Substitutions in a minibinder against a Nocardia DUF4253 domain-containing protein

Target sequence: MNTVYRTWDWPADAARLAERLVADLPALELDFIPISLERLEAELLRRFSDPAQLTAPEARTWYEGASAYFGEVMVRGWGKWGWSTEWDDTDPPEVMPPEETDLEPLSPWEAVLRAVSSRTGDELITVWCRWDDAMMDWVAESVEDADWEPYQDAD

Starting binder sequence: DEDEEEEEEREERKEIVEDLKEIADILEERLAERAAENPDVNEFNYKYVQRIIDIVRAIISKFEEHGVYLLKFIEIIIQLLRQAERYLNSL

Predicted complex (target, then binder):
């Protein structure tokens, strides 16, 4: 893959690629709601029997669109477009988790390939649920651990 | 003096929290309206927005129970409510 991804425009480019996929696939009703990821993944499995077909040049629009769409669903949740510490200019951007969690950065491109190779049908939505659960767990733990009575210790 | 400034800041945060509580009420009402308008719309997202509202109310209950208005959690509530509104508007 020869695309340079480190531009200040990537969040806008990702949104544009995702919207193009949405327009190309009106029957899937891709609405950026997490359950739509099951519909997208089902279509990926129907179109591609193995990851090599997805990475072929003729599938590039599909691969970039599906990856950007998944990334957008994650960013509309708790994610943010960003980069890992080991990026170079040709590495695709990743979706960064909230710093408060111990989640790993997500490559939507690798996740889409994994969805096609594993063929479980729920790879993408499982990632979203894992991130959401981790963030909600962190919020609950933070509330329980907070110093709600700070002045007691000052006495 | 410092005691007066701290009580004034606490009262300001309390007012912000009351506004956030009203926002949560508004979002919950809009959620019910959207569910009634679009019964075939994804139930997953409606449950998600309700879960966020429940978390916000739980944090606000902690504020009110202890009388301590922690800025960190006020910021979290704002993020949670923006998330809920975004998902609600996408329905």
């Amino acid at each position: 893959m020869n695309t340079v991804y480190r531009t200040w425009d990537w969040p806008a480019d990702a949104a544009r690629l995702a919207e193009r996929l949405v327009a190309d696939l009106p029957a899937l009703e891709l609405d950026f709601i997490p359950i739509s990821l099951e519909r997208l993944e089902a279509e990926l499995l129907r179109r591609f029997s193995d990851p090599a077909q997805l990475t072929a040049p003729e599938a590039r629009t599909w691969y970039e669109g599906a990856s950007a769409y998944f990334g957008e669903v994650m960013v509309r949740g708790w994610g943010k477009w960003g980069w890992s510490t080991e990026w170079d200019d040709t590495d695709p951007p990743e979706v960064m988790p909230p710093e408060e969690t111990d989640l790993e950065p997500l490559s939507p491109w690798e996740a889409v390939l994994r969805a096609v190779s594993s063929r479980t049908g729920d790879e993408l939505i499982t990632v979203w649920c894992r991130w959401d659960d981790a963030m909600m767990d962190w919020v609950a733990e933070s509330v329980e651990d907070a110093d709600w009575e700070p002045y007691q210790d000052a006495d | 003096d410092e005691d007066e400034e701290e009580e004034e800041e606490r009262e300001e945060r309390k007012e912000i929290v009351e506004d956030l509580k009203e926002i949560a009420d508004i979002l919950e009402e809009r959620l019910a309206e959207r569910a009634a308008e679009n019964p075939d719309v994804n139930e997953f997202n409606y449950k998600y927005v309700q879960r966020i509202i429940d978390i916000v109310r739980a944090i606000i209950s902690k504020f009110e129970e202890h009388g301590v208005y922690l800025l960190k959690f006020i910021e979290i509530i704002i993020q949670l409510l923006r998330q809920a509104e975004r998902y609600l508007n996408s329905l």

All structures and outcomes here are computed rather than measured, with effects on binding inferred from models of the complex.

The first step is Y87W, which should come out behind the starting design in predicted binding. Tyr87, on the binder's third helix, rests against target Pro34 and Gly77. Tryptophan keeps Pro34 but trades Gly77 for Trp128. Meanwhile, binder Phe44 leaves Pro34, and binder Arg51 loses its salt bridge to target Asp132. The larger ring may be hard to fit without disturbing the neighbouring helix.

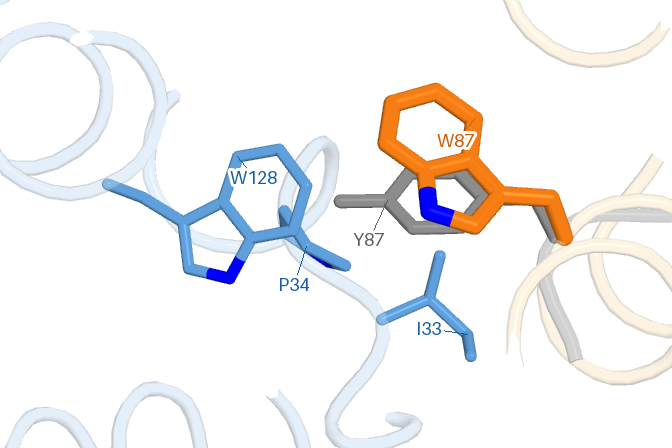
Y87W near target Ile33, Pro34 and Trp128, with the old binder overlaid on the new pose and the old side chain gray, the new one orange and target residues blue. Throughout, dashed lines are the polar contacts of just the one model drawn; the text counts only contacts that most of the models share.

The Y87D variant is predicted to bind less strongly than the starting design. Aspartate only grazes target Ile33 and Pro34, and binder Tyr48 loses its hydrogen bond to target Asp132. A short, charged side chain seems a poor substitute for a ring on this nonpolar patch, so Tyr87 stays.

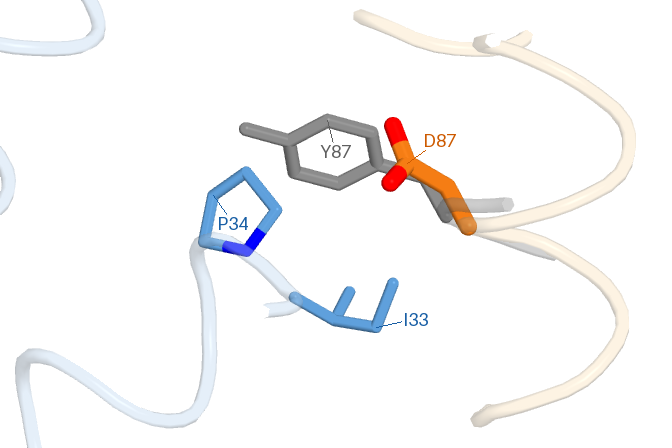
Y87D beside target Ile33 and Pro34, with the old binder overlaid on the new pose.

Once I55Y, K72F and L80R are introduced together, the binder is predicted to become much weaker. Tyr55 and Phe72 keep their predecessors' target partners, Met136 and Trp138 respectively. Arg80 stays against target Trp78 and adds a salt bridge to Asp132, while binder Ile76 loses target Trp138. Putting a charge in place of a leucine among hydrophobic groups could cost more than the bridge returns, but the three substitutions cannot be separated. None is kept.

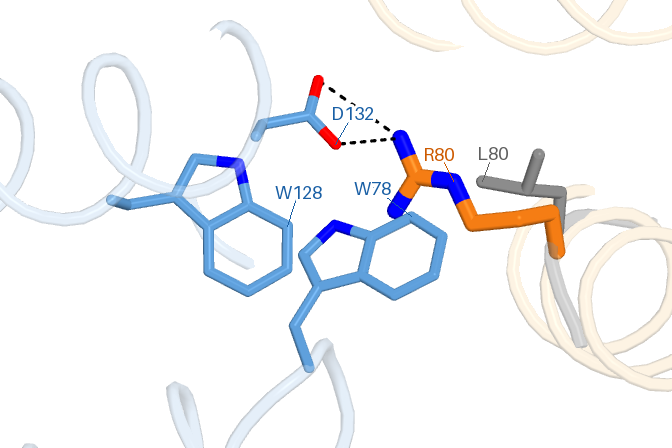
L80R among target Trp78, Trp128 and Asp132, with the old binder overlaid on the new pose.

With K62R, H66R and Y87L, the modelled association with the target seems to deteriorate. Both arginines remain against target Trp148, and Arg62 exchanges contact with Val143 for a salt bridge to Glu144. Leu87 reaches Pro34 but not Gly77, and binder Tyr48 again loses its hydrogen bond to the target. Any of the three could be responsible, and the starting design remains the baseline.

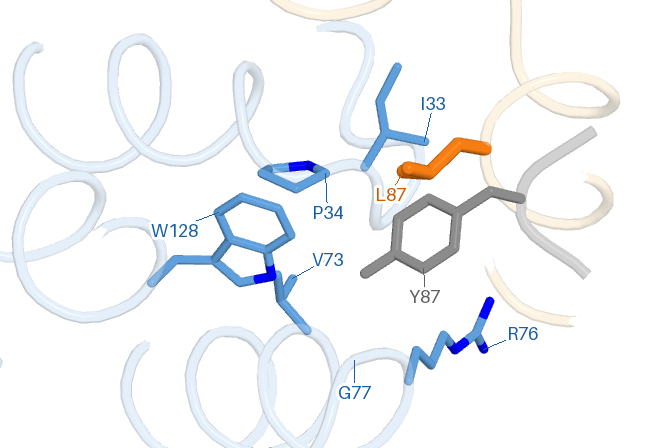
Y87L with target Ile33, Pro34, Val73, Arg76, Gly77 and Trp128.

If V68E is tested, it is expected to fall far behind the baseline. Val68 lies in the loop between the binder's second and third helices, where it helps enclose target Trp148. Glutamate finds no lasting partner, and binder Phe73 also loses target Ala146. The likely trouble is that a carboxylate prefers water to an indole ring, especially on so acidic a stretch of the target.

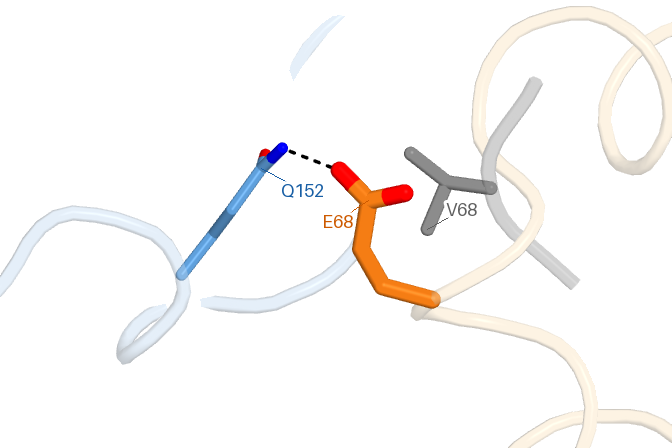
V68E near target Gln152, with the old binder overlaid on the new pose.

The variant combining F44D, I52L and L80R is predicted to bind less strongly. Phe44, on the second helix, covers target Pro34, Ile35 and Trp128, and aspartate holds none of them. Ile52 only brushes target Met136, and leucine loses even that. Arg80 keeps Trp78 and this time hydrogen-bonds to the target backbone at Gly77. Removing the phenyl ring is a plausible cause, though it is not isolated here, and the set is dropped.

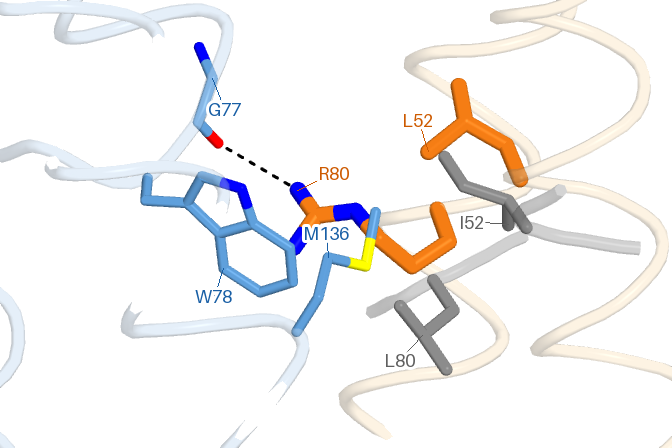
L80R and I52L with target Gly77, Trp78 and Met136.

Once I55M, V68L and Q83M are introduced, the binder is predicted to become tighter. Each new side chain keeps the old contact and extends it. Met55 adds target Val139 to Met136, Leu68 adds Pro150 to Trp148, and Met83 adds Trp78 to Gly77. Longer or less polar side chains appear to cover more of the target's hydrophobic surface, although the credit belongs to the group. All three enter the baseline.

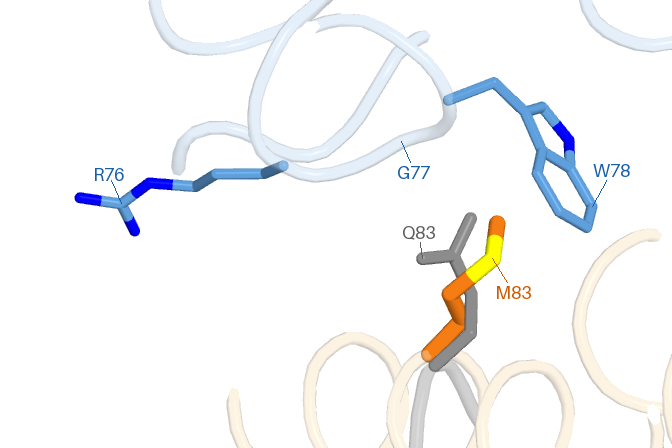
Q83M beside target Arg76, Gly77 and Trp78.

With L70V, the computed association seems to improve. Valine at this loop position touches target Trp148 just as leucine does, so the direct contact does not explain the gain. Elsewhere, binder Lys72 forms a salt bridge with target Glu100 and binder Gln79 hydrogen-bonds to the backbone of target Arg76, while binder Arg51 gives up its bridge to Asp132. The smaller residue may let the third helix settle differently. Val70 is carried forward.

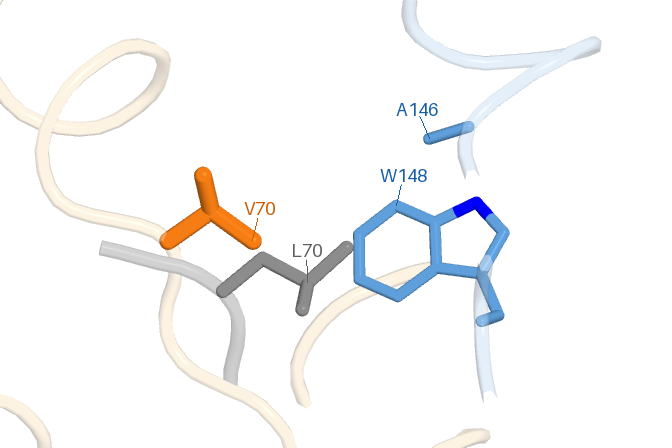
L70V next to target Ala146 and Trp148.

If Q79H is tested, it should come out about level with the baseline in predicted binding. Binder Gln79 lies against target Trp78 and hydrogen-bonds to the backbone at Arg76 and Gly77. Histidine gives up the bond to Arg76 but preserves the rest, which apparently suffices. Gln79 stays.

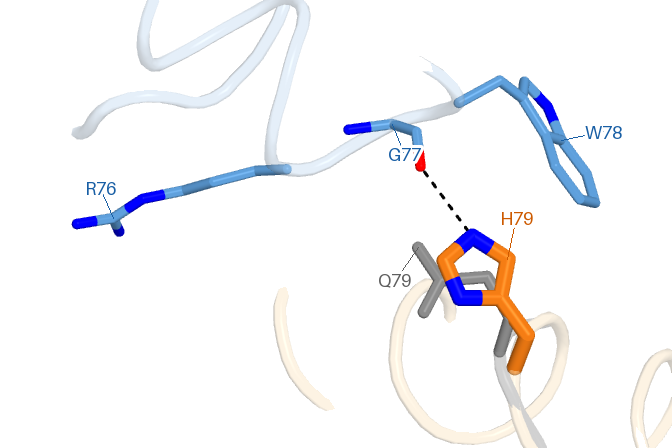
Q79H beside target Arg76, Gly77 and Trp78.

The L80Q variant is expected to bind far less strongly. In this baseline, binder Leu80 touches both target Trp78 and Met136, whereas glutamine reaches only Trp78. Binder Ile76 loses target Trp138, and the hydrogen bonds from Tyr48 to target Asp132 and from Gln79 to target Arg76 disappear. A polar amide probably sits badly in this hydrophobic spot, a reading that also fits both variants carrying Arg80. Leucine is retained.

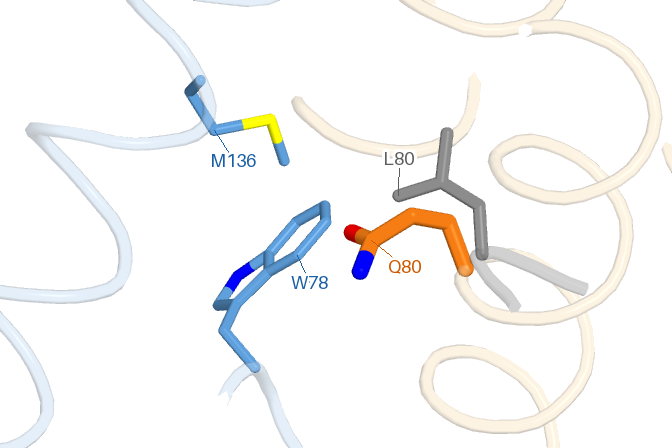
L80Q with target Trp78 and Met136.

Once Y87H is introduced, the model predicts a tighter binder. Tyr87 now lies against target Ile33 and Pro34, and histidine keeps both. The gains appear at binder Phe44, which picks up target Pro34, Ile125 and Cys129. A compact ring may cover this patch while leaving Phe44 room to settle, where tryptophan seems too bulky and aspartate offers too little surface. His87 joins the baseline.

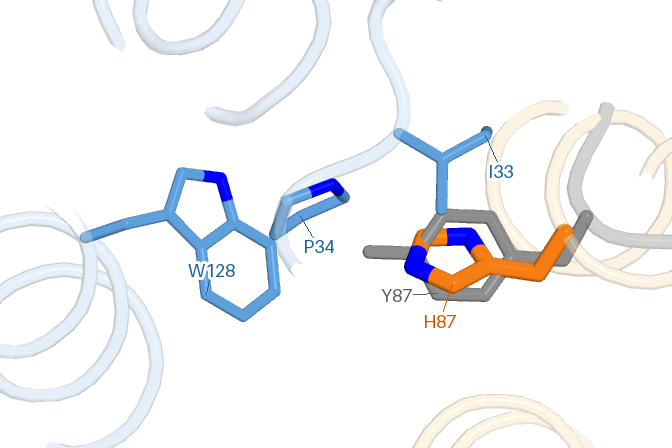
Y87H near target Ile33, Pro34 and Trp128.

With D3T, the predicted association seems to hold. Position 3 is on the binder's first helix, and neither aspartate nor threonine engages the target there. Binder Phe44 slips off target Pro34 at no evident cost, a warning against reading much into that contact alone. The baseline is unchanged.

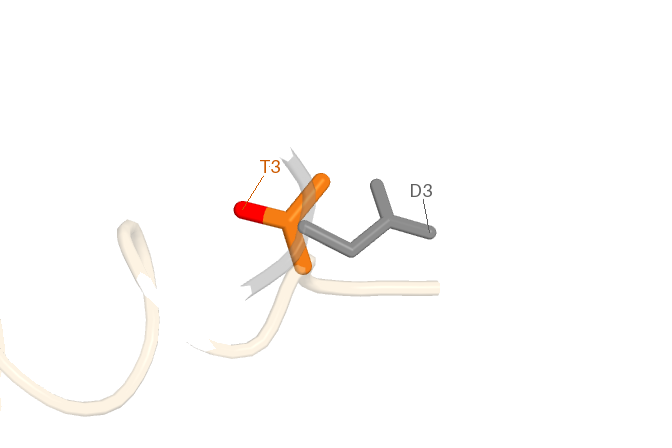
D3T, with no target residue close enough to be drawn.

If Y48H is tested, it is expected to fall behind the baseline. Binder Tyr48 leans on target Trp128 and Asp132 and hydrogen-bonds to the aspartate. Histidine retains only Trp128. The shorter ring presumably cannot reach the carboxylate as the tyrosine hydroxyl does, so Tyr48 stays.

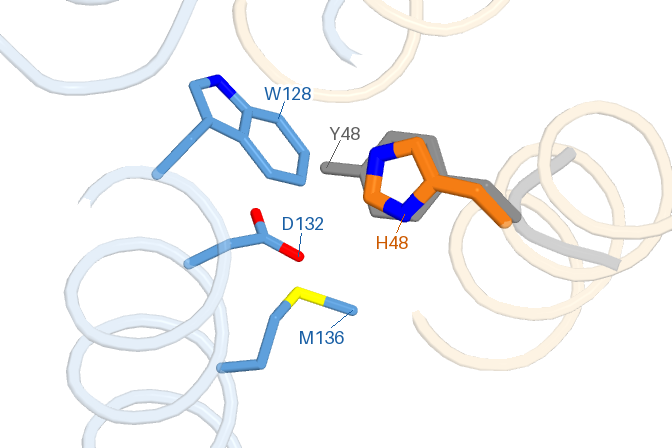
Y48H among target Trp128, Asp132 and Met136.

The H87L variant is predicted to bind less strongly. Leucine keeps target Ile33 but loses Pro34, and binder Phe44 comes away from target Pro34, Ile35 and Ile125. Binder Arg86 also ends up near the like charge of target Arg76. With leucine now tested alone, hydrophobicity does not look sufficient at position 87. A small, flat ring seems to suit the proline better, and His87 is kept.

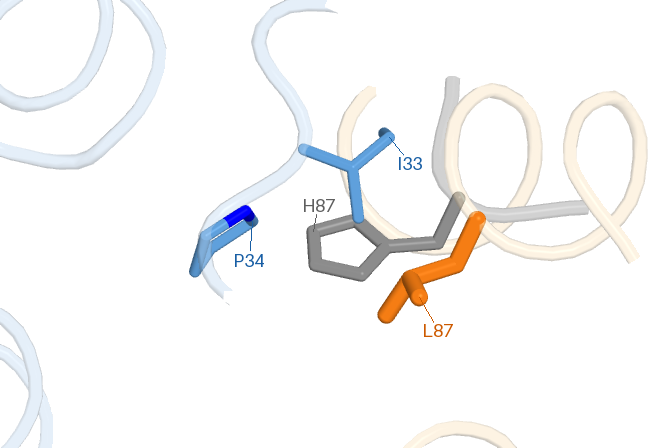
H87L beside target Ile33 and Pro34.

Once F73L is introduced, the binder is expected to become much weaker. Binder Phe73 spans target Ser142, Val143, Ala146 and Trp148, and leucine reaches all but Ala146. The salt bridge from binder Lys72 to target Glu100 also goes, as does the bond from Gln79 to target Arg76. The penalty is large for so modest a change in direct contacts, suggesting that the broad ring both fills this site and steadies the third helix. Phe73 remains.

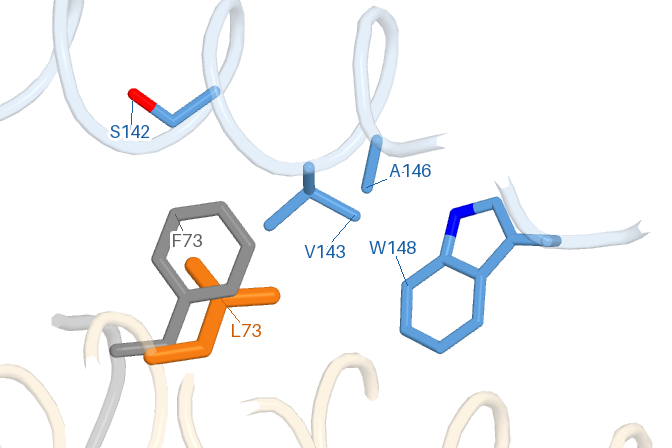
F73L among target Ser142, Val143, Ala146 and Trp148.

With D1G, E6G and I23T, the modelled association seems about the same. These positions lie at the binder's N terminus and along its first helix, with no persistent target contact before or after. Binder Ser90 gains a hydrogen bond to target Asp31 and a contact with Ile33, without evident benefit. The substitutions are not adopted.

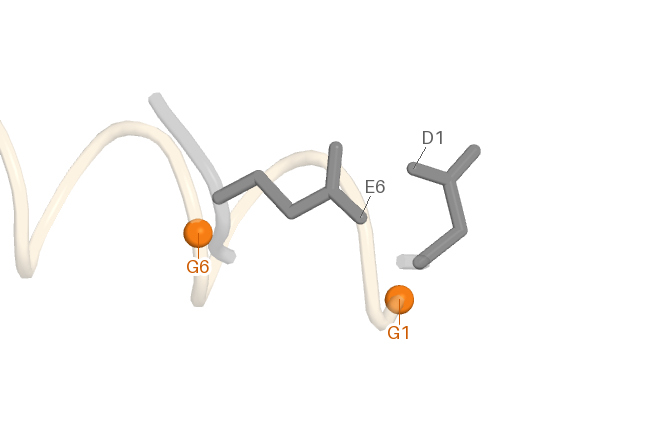
D1G and E6G, with no target residue near enough to be drawn.

If Q79H is tested again, now alongside His87, it should once more come out level with the baseline in predicted binding. Histidine still meets target Trp78 and the Gly77 backbone while giving up the bond to Arg76. Binder Lys72 and Ile76 lose target Trp138, and Lys62 gains target Val143, with no net effect. Either polar side chain seems to serve, and Gln79 stays.

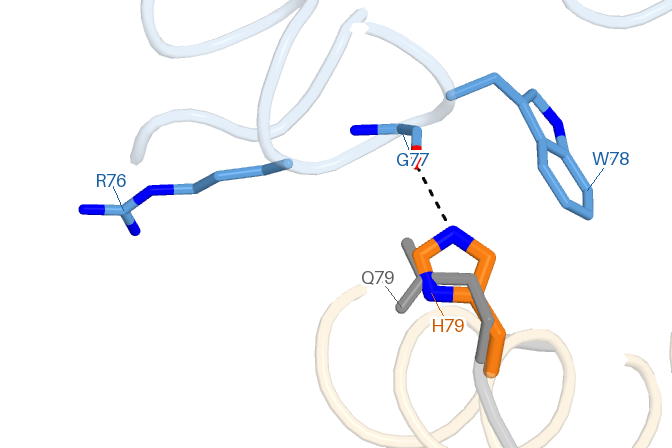
Q79H with target Arg76, Gly77 and Trp78.

The best design overall carries I55M, V68L, L70V, Q83M and Y87H. It is predicted to bind far better than the starting design, with a confidently modelled interface.

Final binder sequence: DEDEEEEEEREERKEIVEDLKEIADILEERLAERAAENPDVNEFNYKYVQRIIDMVRAIISKFEEHGLYVLKFIEIIIQLLRMAERHLNSL

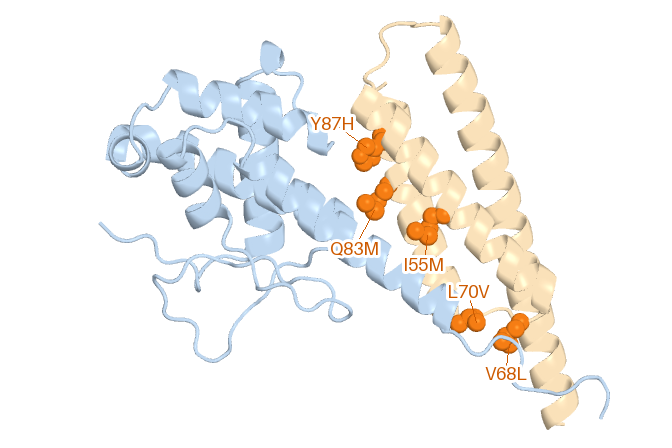
The whole final complex, with the target pale blue, the binder pale orange and the side chains that differ from the start as orange spheres.

For this target, the predictions favor a largely hydrophobic face built from the binder's second and third helices and the loop between them. At one end, target Trp148 wants enclosing by an aromatic ring at binder position 73 and aliphatic residues at 68 and 70, with Lys62, Phe63 and His66 alongside. In the middle, binder Leu80, Met55, Ile59, Ile76 and Met83 cover the surface formed by target Trp78, Met136, Trp138, Val139 and Val143. The methionines and Leu68 are supported only as a set. At the other end, the models prefer the compact ring of binder His87 against target Ile33 and Pro34, with Phe44 close by.

Among the polar contacts, the predictions favor a tyrosine at binder position 48 to reach target Asp132, and accept glutamine or histidine at 79 against the target backbone. Binder Arg51 and Lys72 pair with the target's acidic residues, though new salt bridges alone do not ensure a predicted gain. The changes to avoid are a negative charge at 68, a polar residue at 80, leucine at 73, histidine at 48, and tryptophan, aspartate or leucine at 87, and probably also the loss of the ring at 44. The substitutions tried in and before the first helix make little difference to predicted binding.